Scientist: The target is a YdhG-like domain-containing protein from an unclassified Marinomonas, and the binder is an antibody Fv.

The target sequence is MQALTSSLMLQDYLEKLPIHVKDDFEEIVSLMSLIAPDATLSLKSGMPLFEIDHEGLFGLAARSGYLSLYIPDSELLSHFEERLQPAQMGSDCFHFENLDKMNLNVIAELLSRVKSDLVHKIQHKKIDLH

The starting design is VH: QVQLLESGAELARPGASVKLSCKASGYTITTLASQWVRQRPGQGLEWIGAIYPTRGNTRYSQKFKGKATLTADTSSSTASMQLSSLASEDSAVYYCARGAFVLIYWGQGTSVTVSS VL: DIQMTQSPSSLSASLGGKVTITCKANQDIQTLFAWYQHKPGKGPRLLIYYISNLLSGISSRFSGSGSGRDYSFSISNLEPEDAATYYCLQERGRLTTFGGGTKLEIK

Co-folded model of the target and the binder:
Amino acid sequence: MQALTSSLMLQDYLEKLPIHVKDDFEEIVSLMSLIAPDATLSLKSGMPLFEIDHEGLFGLAARSGYLSLYIPDSELLSHFEERLQPAQMGSDCFHFENLDKMNLNVIAELLSRVKSDLVHKIQHKKIDLH
Amino acid sequence: QVQLLESGAELARPGASVKLSCKASGYTITTLASQWVRQRPGQGLEWIGAIYPTRGNTRYSQKFKGKATLTADTSSSTASMQLSSLASEDSAVYYCARGAFVLIYWGQGTSVTVSS
Amino acid sequence: DIQMTQSPSSLSASLGGKVTITCKANQDIQTLFAWYQHKPGKGPRLLIYYISNLLSGISSRFSGSGSGRDYSFSISNLEPEDAATYYCLQERGRLTTFGGGTKLEIK
């Protein structure tokens, strides 16, 4: 029952996406799915969140007129600040109004690095337990 | 698994128009942009344009502005391309594809032959 | 539009060998870059996205690299099924450009 309810909540979120950001939202989710095909996608903390091994990878929140892309590794994110212009930077996220103004290679590079770093941390954590 | 079913081969006279269609099937949680590519005999792949189905925004290669018109119907998961004022150089295989910035899913192609 | 120069236009190679294909842009690019395989009678197949990321299920014999204006694609330990035409692709500002293609024959 909980797994079905969570799936319906995610589906409802996606169906209610604000029209002005919906295409851009779905393009980024498609990129996230391509980069992390082994991740699970669920609605967490009010937004779609990708996870590997119960660890947060990246998330995407739709706002009224912009998107917020969440990266838990704020140090890694800070290294991309100049290259993510004109996005508005937060400590663990960045905001953009229109994907047409963003450099998609930079976004893809960031997401790929986030995935690579997390997989590495998970593998080292398992080795250390032995 | 996503599959793209393209409409059948077309034979047309010069000056005519044809409309190609591409229907997506299979489960997905996202509505992907529909893109179109052609290959003329002995030539490479040429990108034609893309349509983003929610707002209906389109982008065209400069070469195909005025030649191609893209439409989409999200309720039927079908994208369409109309080719107008056909000439012999428009004889080619036309591919539909789905994907945000890389073309992830591809149809098998639709042959269009323009003959006098 | 960005112009892509793909080299060589064709090549022939032996089984078990290695080939390298290049694409050069006419300006520095911070764009999405991908590599496709195309065989007659079939739709193209995505192999590599974001310069060097191998799509899940694609053989590790395929690899990609590059930065700035210069991008490379390699196939190692060539097999008969690798005979195809290969294309680079870039996307910027929602406009897409293919390279001219490289026809690979296996002897």

What does the site look like?

Colleague: It is mostly helical, with acidic D23, D24, E26 and E27 beside nonpolar V29, L31, L34 and I35. Nearby lie L41, on a strand, and another helix carrying L104, N105 and A108. Target residues have no prefix, while binder residues take H: or L: and are numbered sequentially along each chain. Every structure here is computed, and each substitution's effect is inferred from the predicted interface rather than measured.

Scientist: Each candidate is compared with its parent, the best design so far. In what direction, if any, would H:T31D with L:Y49G move binding?

Colleague: Downward, by prediction, so the parent stays. Framework residue L:Y49 rests against L34 and I35, while H:T31 only grazes E26. The candidate cannot be placed reliably. Glycine probably uncovers the nonpolar patch, and aspartate may repel E26, but their effects can't be separated.

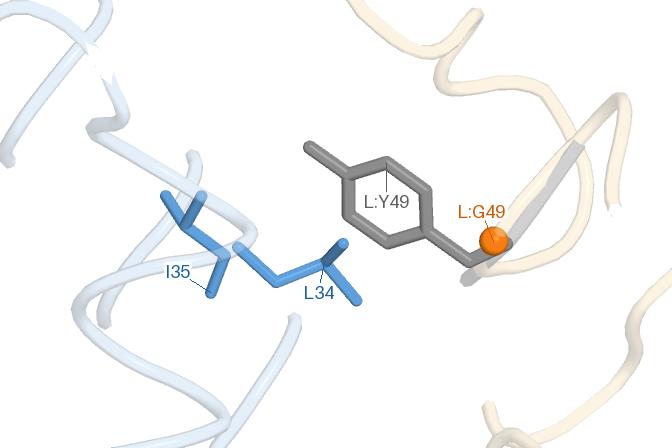
L:Y49G laid onto the parent's pose near L34 and I35, with the old side chain gray, the new one orange and target residues blue. Here and below, any dashes link polar atoms that lie close in one sampled model; the text follows the consensus of the predictions, so the two can differ.

Scientist: What is the verdict on H:F101K with L:Q30N: tighter, looser or the same?

Colleague: Tighter, as modelled, and both carry forward. In CDR-H3, H:F101 lies against E27, L31 and L104. Lysine gives up L31, keeps the others and hydrogen-bonds to E27 through its backbone. Its positive charge plausibly suits the acidic surroundings. L:N30, like the glutamine before it, only skims the target. The pose also shifts, bringing L:F33 onto L104 and trading L:R94's salt bridge with E27 for one with D23, so neither substitution gets sole credit.

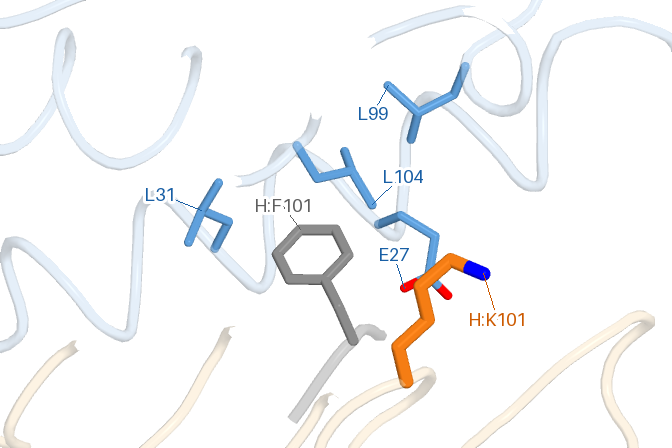
H:F101K with target residues E27, L31, L99 and L104.

Scientist: Does binding rise after H:K101N?

Colleague: No, it is predicted to fall sharply, so lysine stays. The parent's contacts with E27 and L104 give way to an uncertain pose. Asparagine is shorter and neutral, which suggests that lysine's reach, its charge or both matter here.

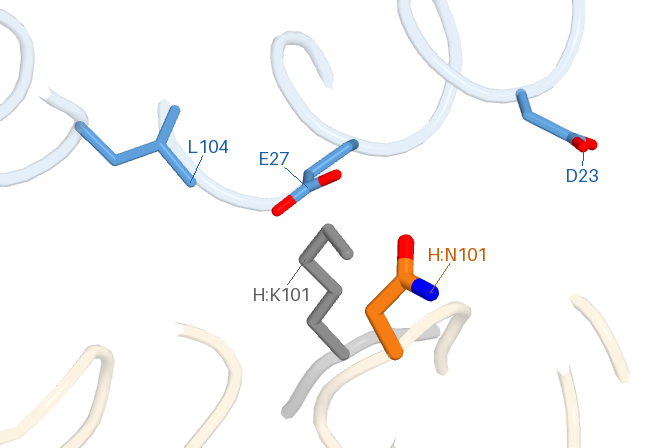
H:K101N with target residues D23, E27 and L104.

Scientist: Could H:I29A give the binder a tighter hold?

Colleague: No, a looser hold is expected. In CDR-H1, H:I29 brushes V29, S33 and L41, whereas alanine makes no lasting contact. The binder shifts, and although H:Y27 reaches L41, both H:K101 and L:F33 leave L104. Alanine seems too small, and the parent stands.

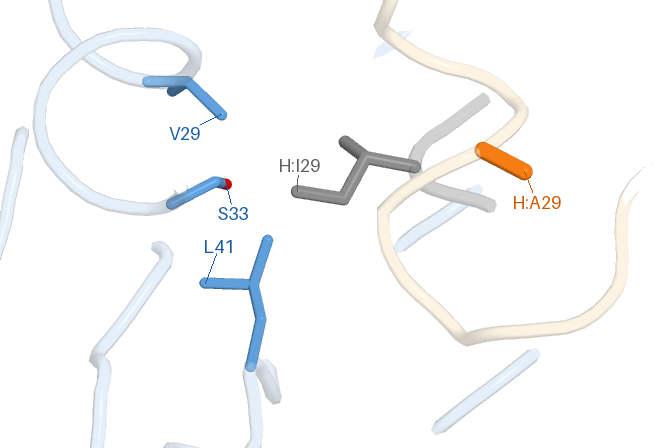
H:I29A with target residues V29, S33 and L41.

Scientist: Relative to the parent, is H:I29P a tighter or a looser binder?

Colleague: Looser in the prediction, so it is dropped. Proline keeps only a faint touch on S33, and the shifted pose takes H:V102 off L34 and L:F33 off L104. Its compact ring probably falls short of V29 and L41, and may constrain the loop.

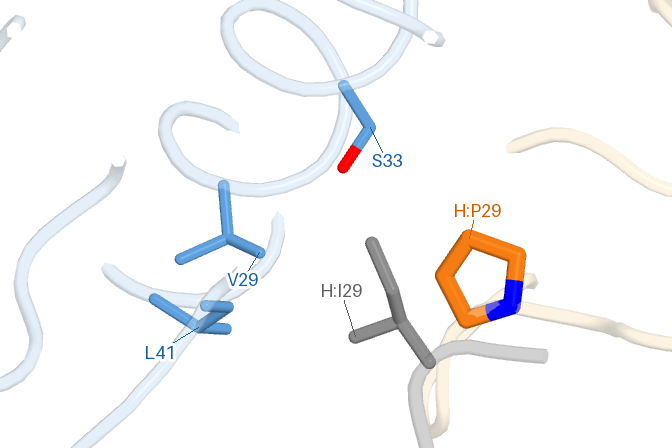
H:I29P with target residues V29, S33 and L41.

Scientist: Which way, if any, would H:I29F move binding?

Colleague: Upward, by prediction, making this the new parent. Where isoleucine merely brushes the surface, phenylalanine settles against V29, M32, S33, A39, T40, L41 and F50. A large ring appears to fill this mostly nonpolar patch better. H:T28 also gains a hydrogen bond to the P37 backbone and H:K101 a salt bridge with D100, though L:Y49 leaves L31 and I35.

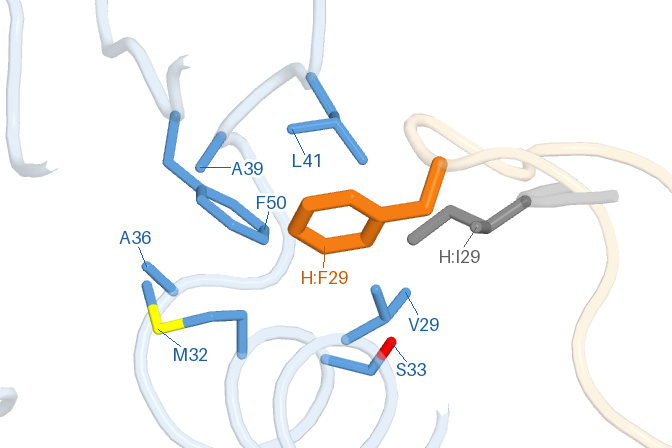
H:I29F with target residues including V29, M32, L41 and F50.

Scientist: Tighter, looser or the same for H:R55I with L:L55F?

Colleague: Much looser, as computed, and neither is kept. In CDR-H2, H:R55 leans on K22 and forms a salt bridge with D23. Isoleucine touches I19, K22 and D23 but cannot pair with a charge. L:F55 meets L34 more fully than leucine does, yet the hydrogen bonds from H:T28 to P37 and L:N53 to N105 disappear. The lost salt bridge is a plausible cause, though it isn't isolated.

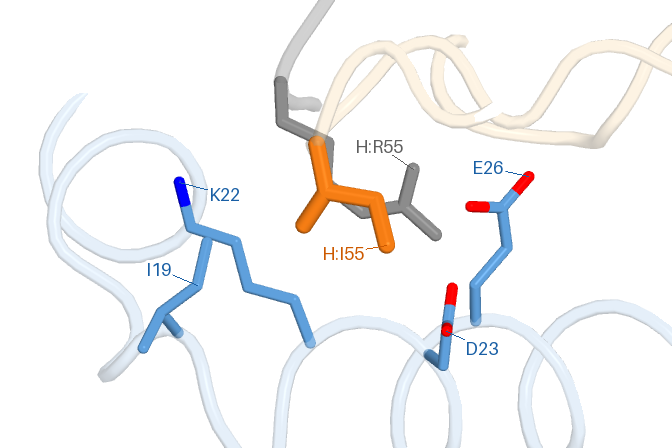
H:R55I with target residues I19, K22, D23 and E26.

Scientist: Does binding rise after H:I104E?

Colleague: No, predicted binding falls steeply, and the parent stays. In CDR-H3, H:I104 lies against S30 and L34, and glutamate keeps only L34. The pose moves, pulling H:F29 away from M32 and S33. Putting a carboxylate beside a leucine may be costly, as may that rearrangement.

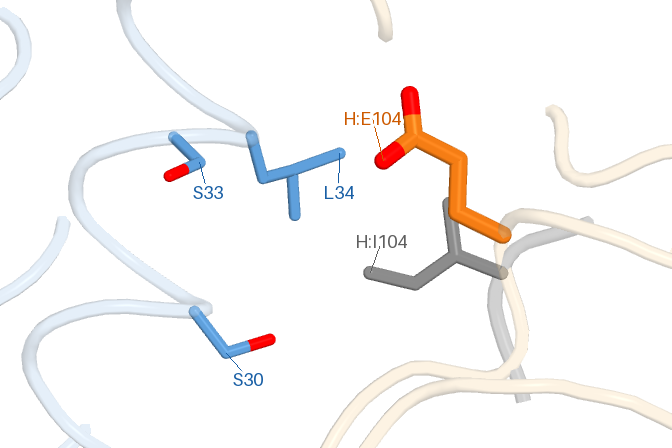
H:I104E with target residues S30, S33 and L34.

Scientist: Could H:I104E together with L:T31S and L:L55Y give a tighter hold?

Colleague: Yes, the modelled hold is tighter, and all three enter the parent. H:E104 again keeps only L34, but L:Y55 now rests on that leucine, which L:L55 hardly reaches. L:S31 makes a backbone hydrogen bond to N105, where the parent's threonine has no stable contact. In the shifted pose, L:N30 bonds backbone to backbone with L104 and L:Y49 regains L31, while H:F29 loses V29 and M32. Since glutamate alone does badly, one or both light-chain substitutions apparently compensate.

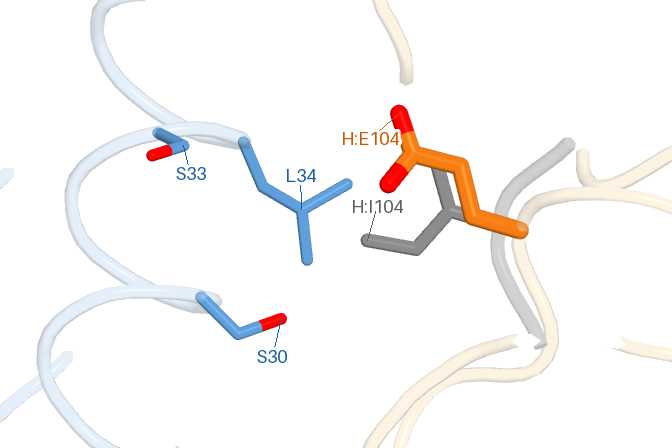
H:I104E in the combined candidate, with target residues S30, S33 and L34.

Scientist: Against that parent, is H:P53L tighter or looser?

Colleague: Neither, as predicted affinity is about equal, so proline stays. Neither side chain engages the target consistently, which may explain the indifference, although H:T30 does slip off V29.

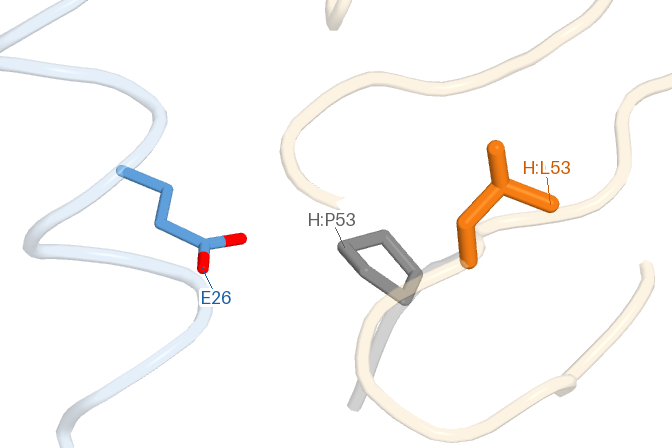
H:P53L with target residue E26.

Scientist: In what direction would H:F29L, H:T30V and H:T54G move binding?

Colleague: It stays roughly put in the prediction, and the parent is retained. H:F29 now rests only on L41, while leucine reaches V29, L41 and F50. Valine, shaped much like threonine, keeps E26 and V29. Glycine gives up only glancing contacts with K22 and D23, and L:R94 gains a salt bridge with D23. The changes may each be mild, or may offset one another.

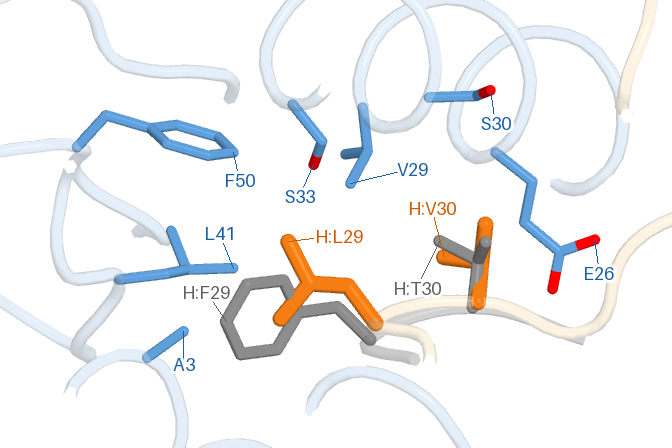
H:F29L and H:T30V with target residues including E26, V29, L41 and F50.

Scientist: What is the verdict on H:A100S with L:I51A?

Colleague: Far looser, as modelled, so both are discarded. Serine turns alanine's packing against E27 into a hydrogen bond, but neighbouring H:K101 loses its own bond to E27 and its contact with L104. Shortening L:I51 removes its contact with N105, and L:N30's bond to L104 also goes. The new bond seems poor compensation, though either substitution could be responsible.

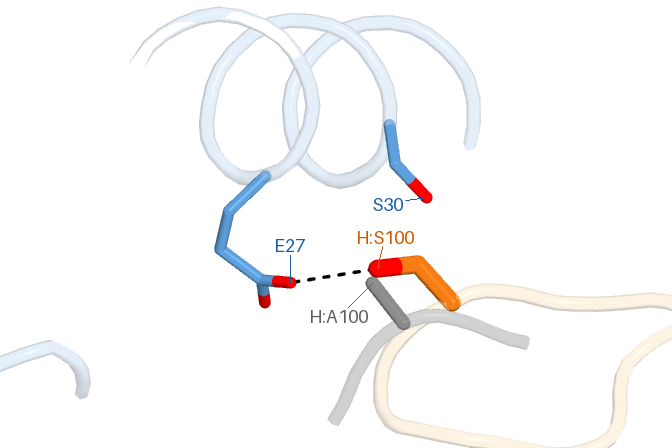
H:A100S with target residues E27 and S30.

Scientist: Does binding rise with H:T30V and L:Y49D?

Colleague: No, it is expected to fall a long way, and the parent stands. L:Y49 covers L31, L34 and I35 and hydrogen-bonds to the L34 backbone, while H:T30 meets E26 and V29. The candidate has no dependable pose. H:T30V is tolerated in the earlier combination, so suspicion falls on aspartate, a short, charged group facing a nonpolar patch.

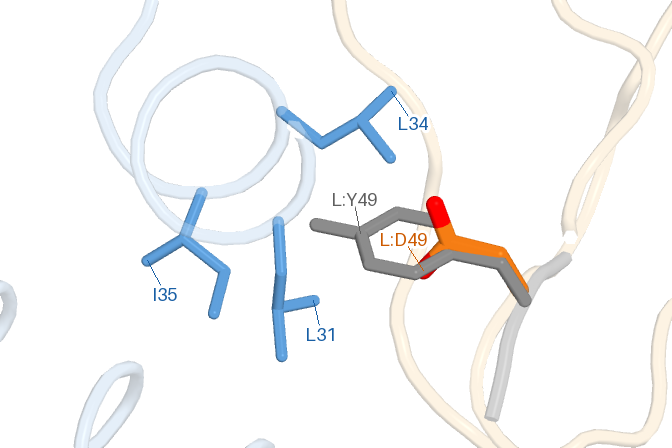
L:Y49D laid onto the parent's pose, with target residues L31, L34 and I35.

Scientist: Could H:E104F with L:Y49W tighten the hold?

Colleague: No, the computed hold is looser, and neither carries forward. Phenylalanine touches S33 as well as L34. Tryptophan keeps tyrosine's nonpolar partners and adds A108, but lacks its bond to the L34 backbone. The pose shifts, forming hydrogen bonds to E26 and S30 while breaking those from H:K101 to E27 and L:N30 to L104. The extra bulk may displace a better arrangement.

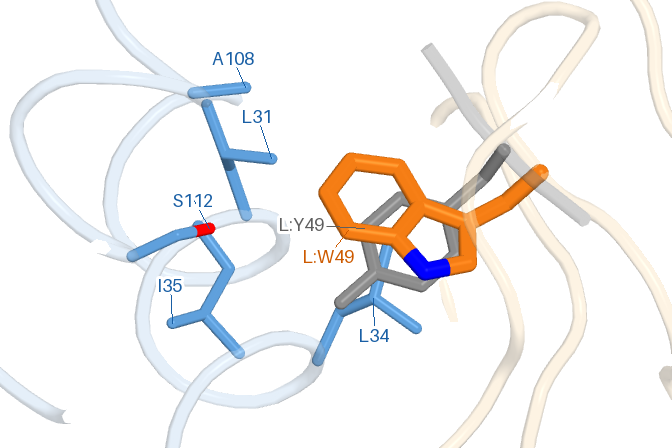
L:Y49W with target residues L31, L34, I35, A108 and S112.

Scientist: Is the candidate with H:L32F, H:T54N and H:K101L tighter or looser than the parent?

Colleague: Much looser, by prediction, so it is set aside. In the parent, H:L32 only grazes S30, and H:T54 skims K22 and D23, whereas H:K101 engages E27 and L104. The new pose is too uncertain to read. Losing lysine fits the asparagine result, but the other substitutions may contribute.

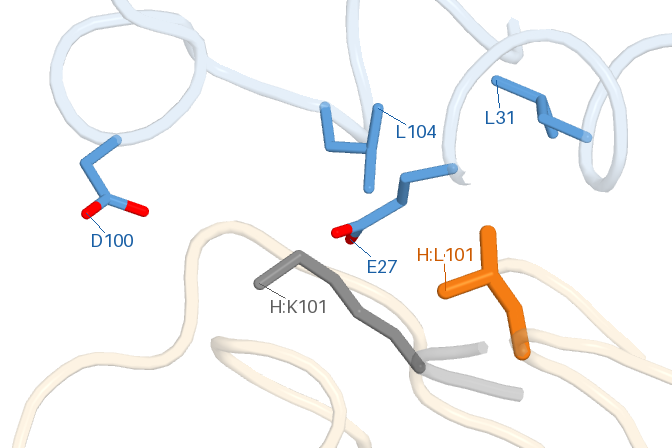
H:K101L with target residues E27, L31, D100 and L104.

Scientist: Which way, if any, would L:E91S move binding?

Colleague: Sharply downward, as computed, so glutamate stays. Neither residue at this CDR-L3 position holds on to the target, so direct contacts don't explain it. The pose shifts, and H:K101 and L:N30 lose their respective packing and hydrogen bond with L104. Perhaps glutamate helps organize the binder's own loops.

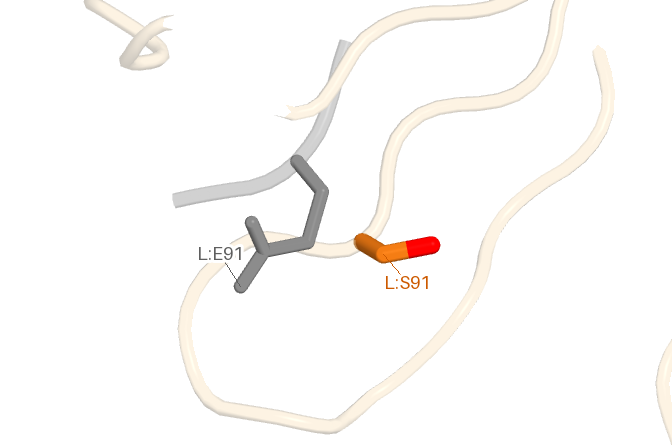
L:E91S, with no target residue near enough to be drawn.

Scientist: Tighter, looser or the same for L:Y50I?

Colleague: Far looser in the prediction, and tyrosine stays. In CDR-L2, L:Y50 spans L31, L104, N105 and A108, and isoleucine misses L104. As the pose moves, L:Y49 leaves L31, and H:K101 swaps its backbone bond to E27 for a salt bridge. The ring's reach probably helps it bridge the helices.

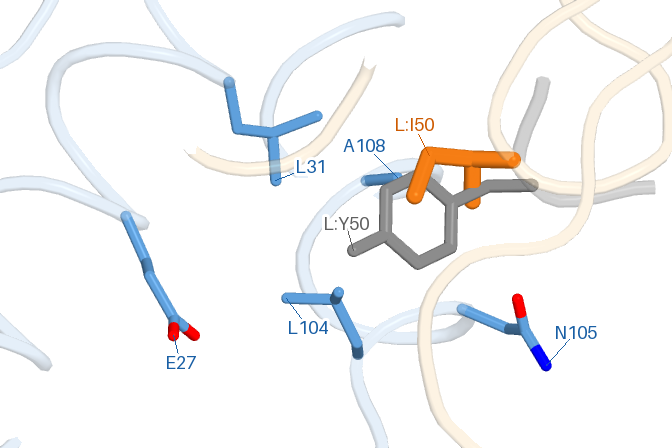
L:Y50I with target residues E27, L31, L104, N105 and A108.

Scientist: Which design is best overall?

Colleague: The current parent, carrying H:I29F, H:F101K, H:I104E, L:Q30N, L:T31S and L:L55Y. It is predicted to bind far better than the start, with a confidently modelled interface.

Its sequence is VH: QVQLLESGAELARPGASVKLSCKASGYTFTTLASQWVRQRPGQGLEWIGAIYPTRGNTRYSQKFKGKATLTADTSSSTASMQLSSLASEDSAVYYCARGAKVLEYWGQGTSVTVSS VL: DIQMTQSPSSLSASLGGKVTITCKANQDINSLFAWYQHKPGKGPRLLIYYISNLYSGISSRFSGSGSGRDYSFSISNLEPEDAATYYCLQERGRLTTFGGGTKLEIK

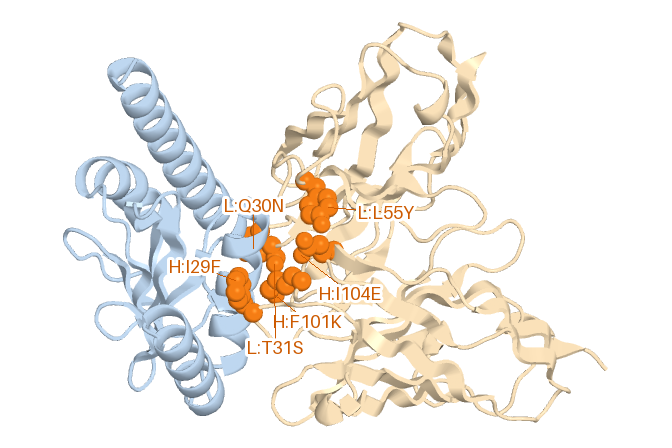
The whole final complex, with the target pale blue, the binder pale orange and side chains that differ from the start as orange spheres.

Scientist: So what does this target want from a binder?

Colleague: The predictions favor tyrosines over the nonpolar helical surface: L:Y49 on L31, L34 and I35, and L:Y50 reaching across to L104. They also favor long, positive H:K101 between E27 and L104, and a sizeable hydrophobic residue at H:29 facing L41, where phenylalanine helps and leucine is tolerated in combination. L:Y55 on L34 and the backbone bonds from L:N30 and L:S31 to L104 and N105 accompany the best result, though none is isolated. At the edge, H:R55 rests on I19 and L:R94 pairs with D24.

They argue against small or acidic residues at L:49, isoleucine at L:50, alanine or proline at H:29, shorter neutral residues at H:101, and serine at L:91, even though that position makes no steady contact. Extra bulk or a new hydrogen bond is no assurance of improvement, and H:I104E is favored only alongside its light-chain partners.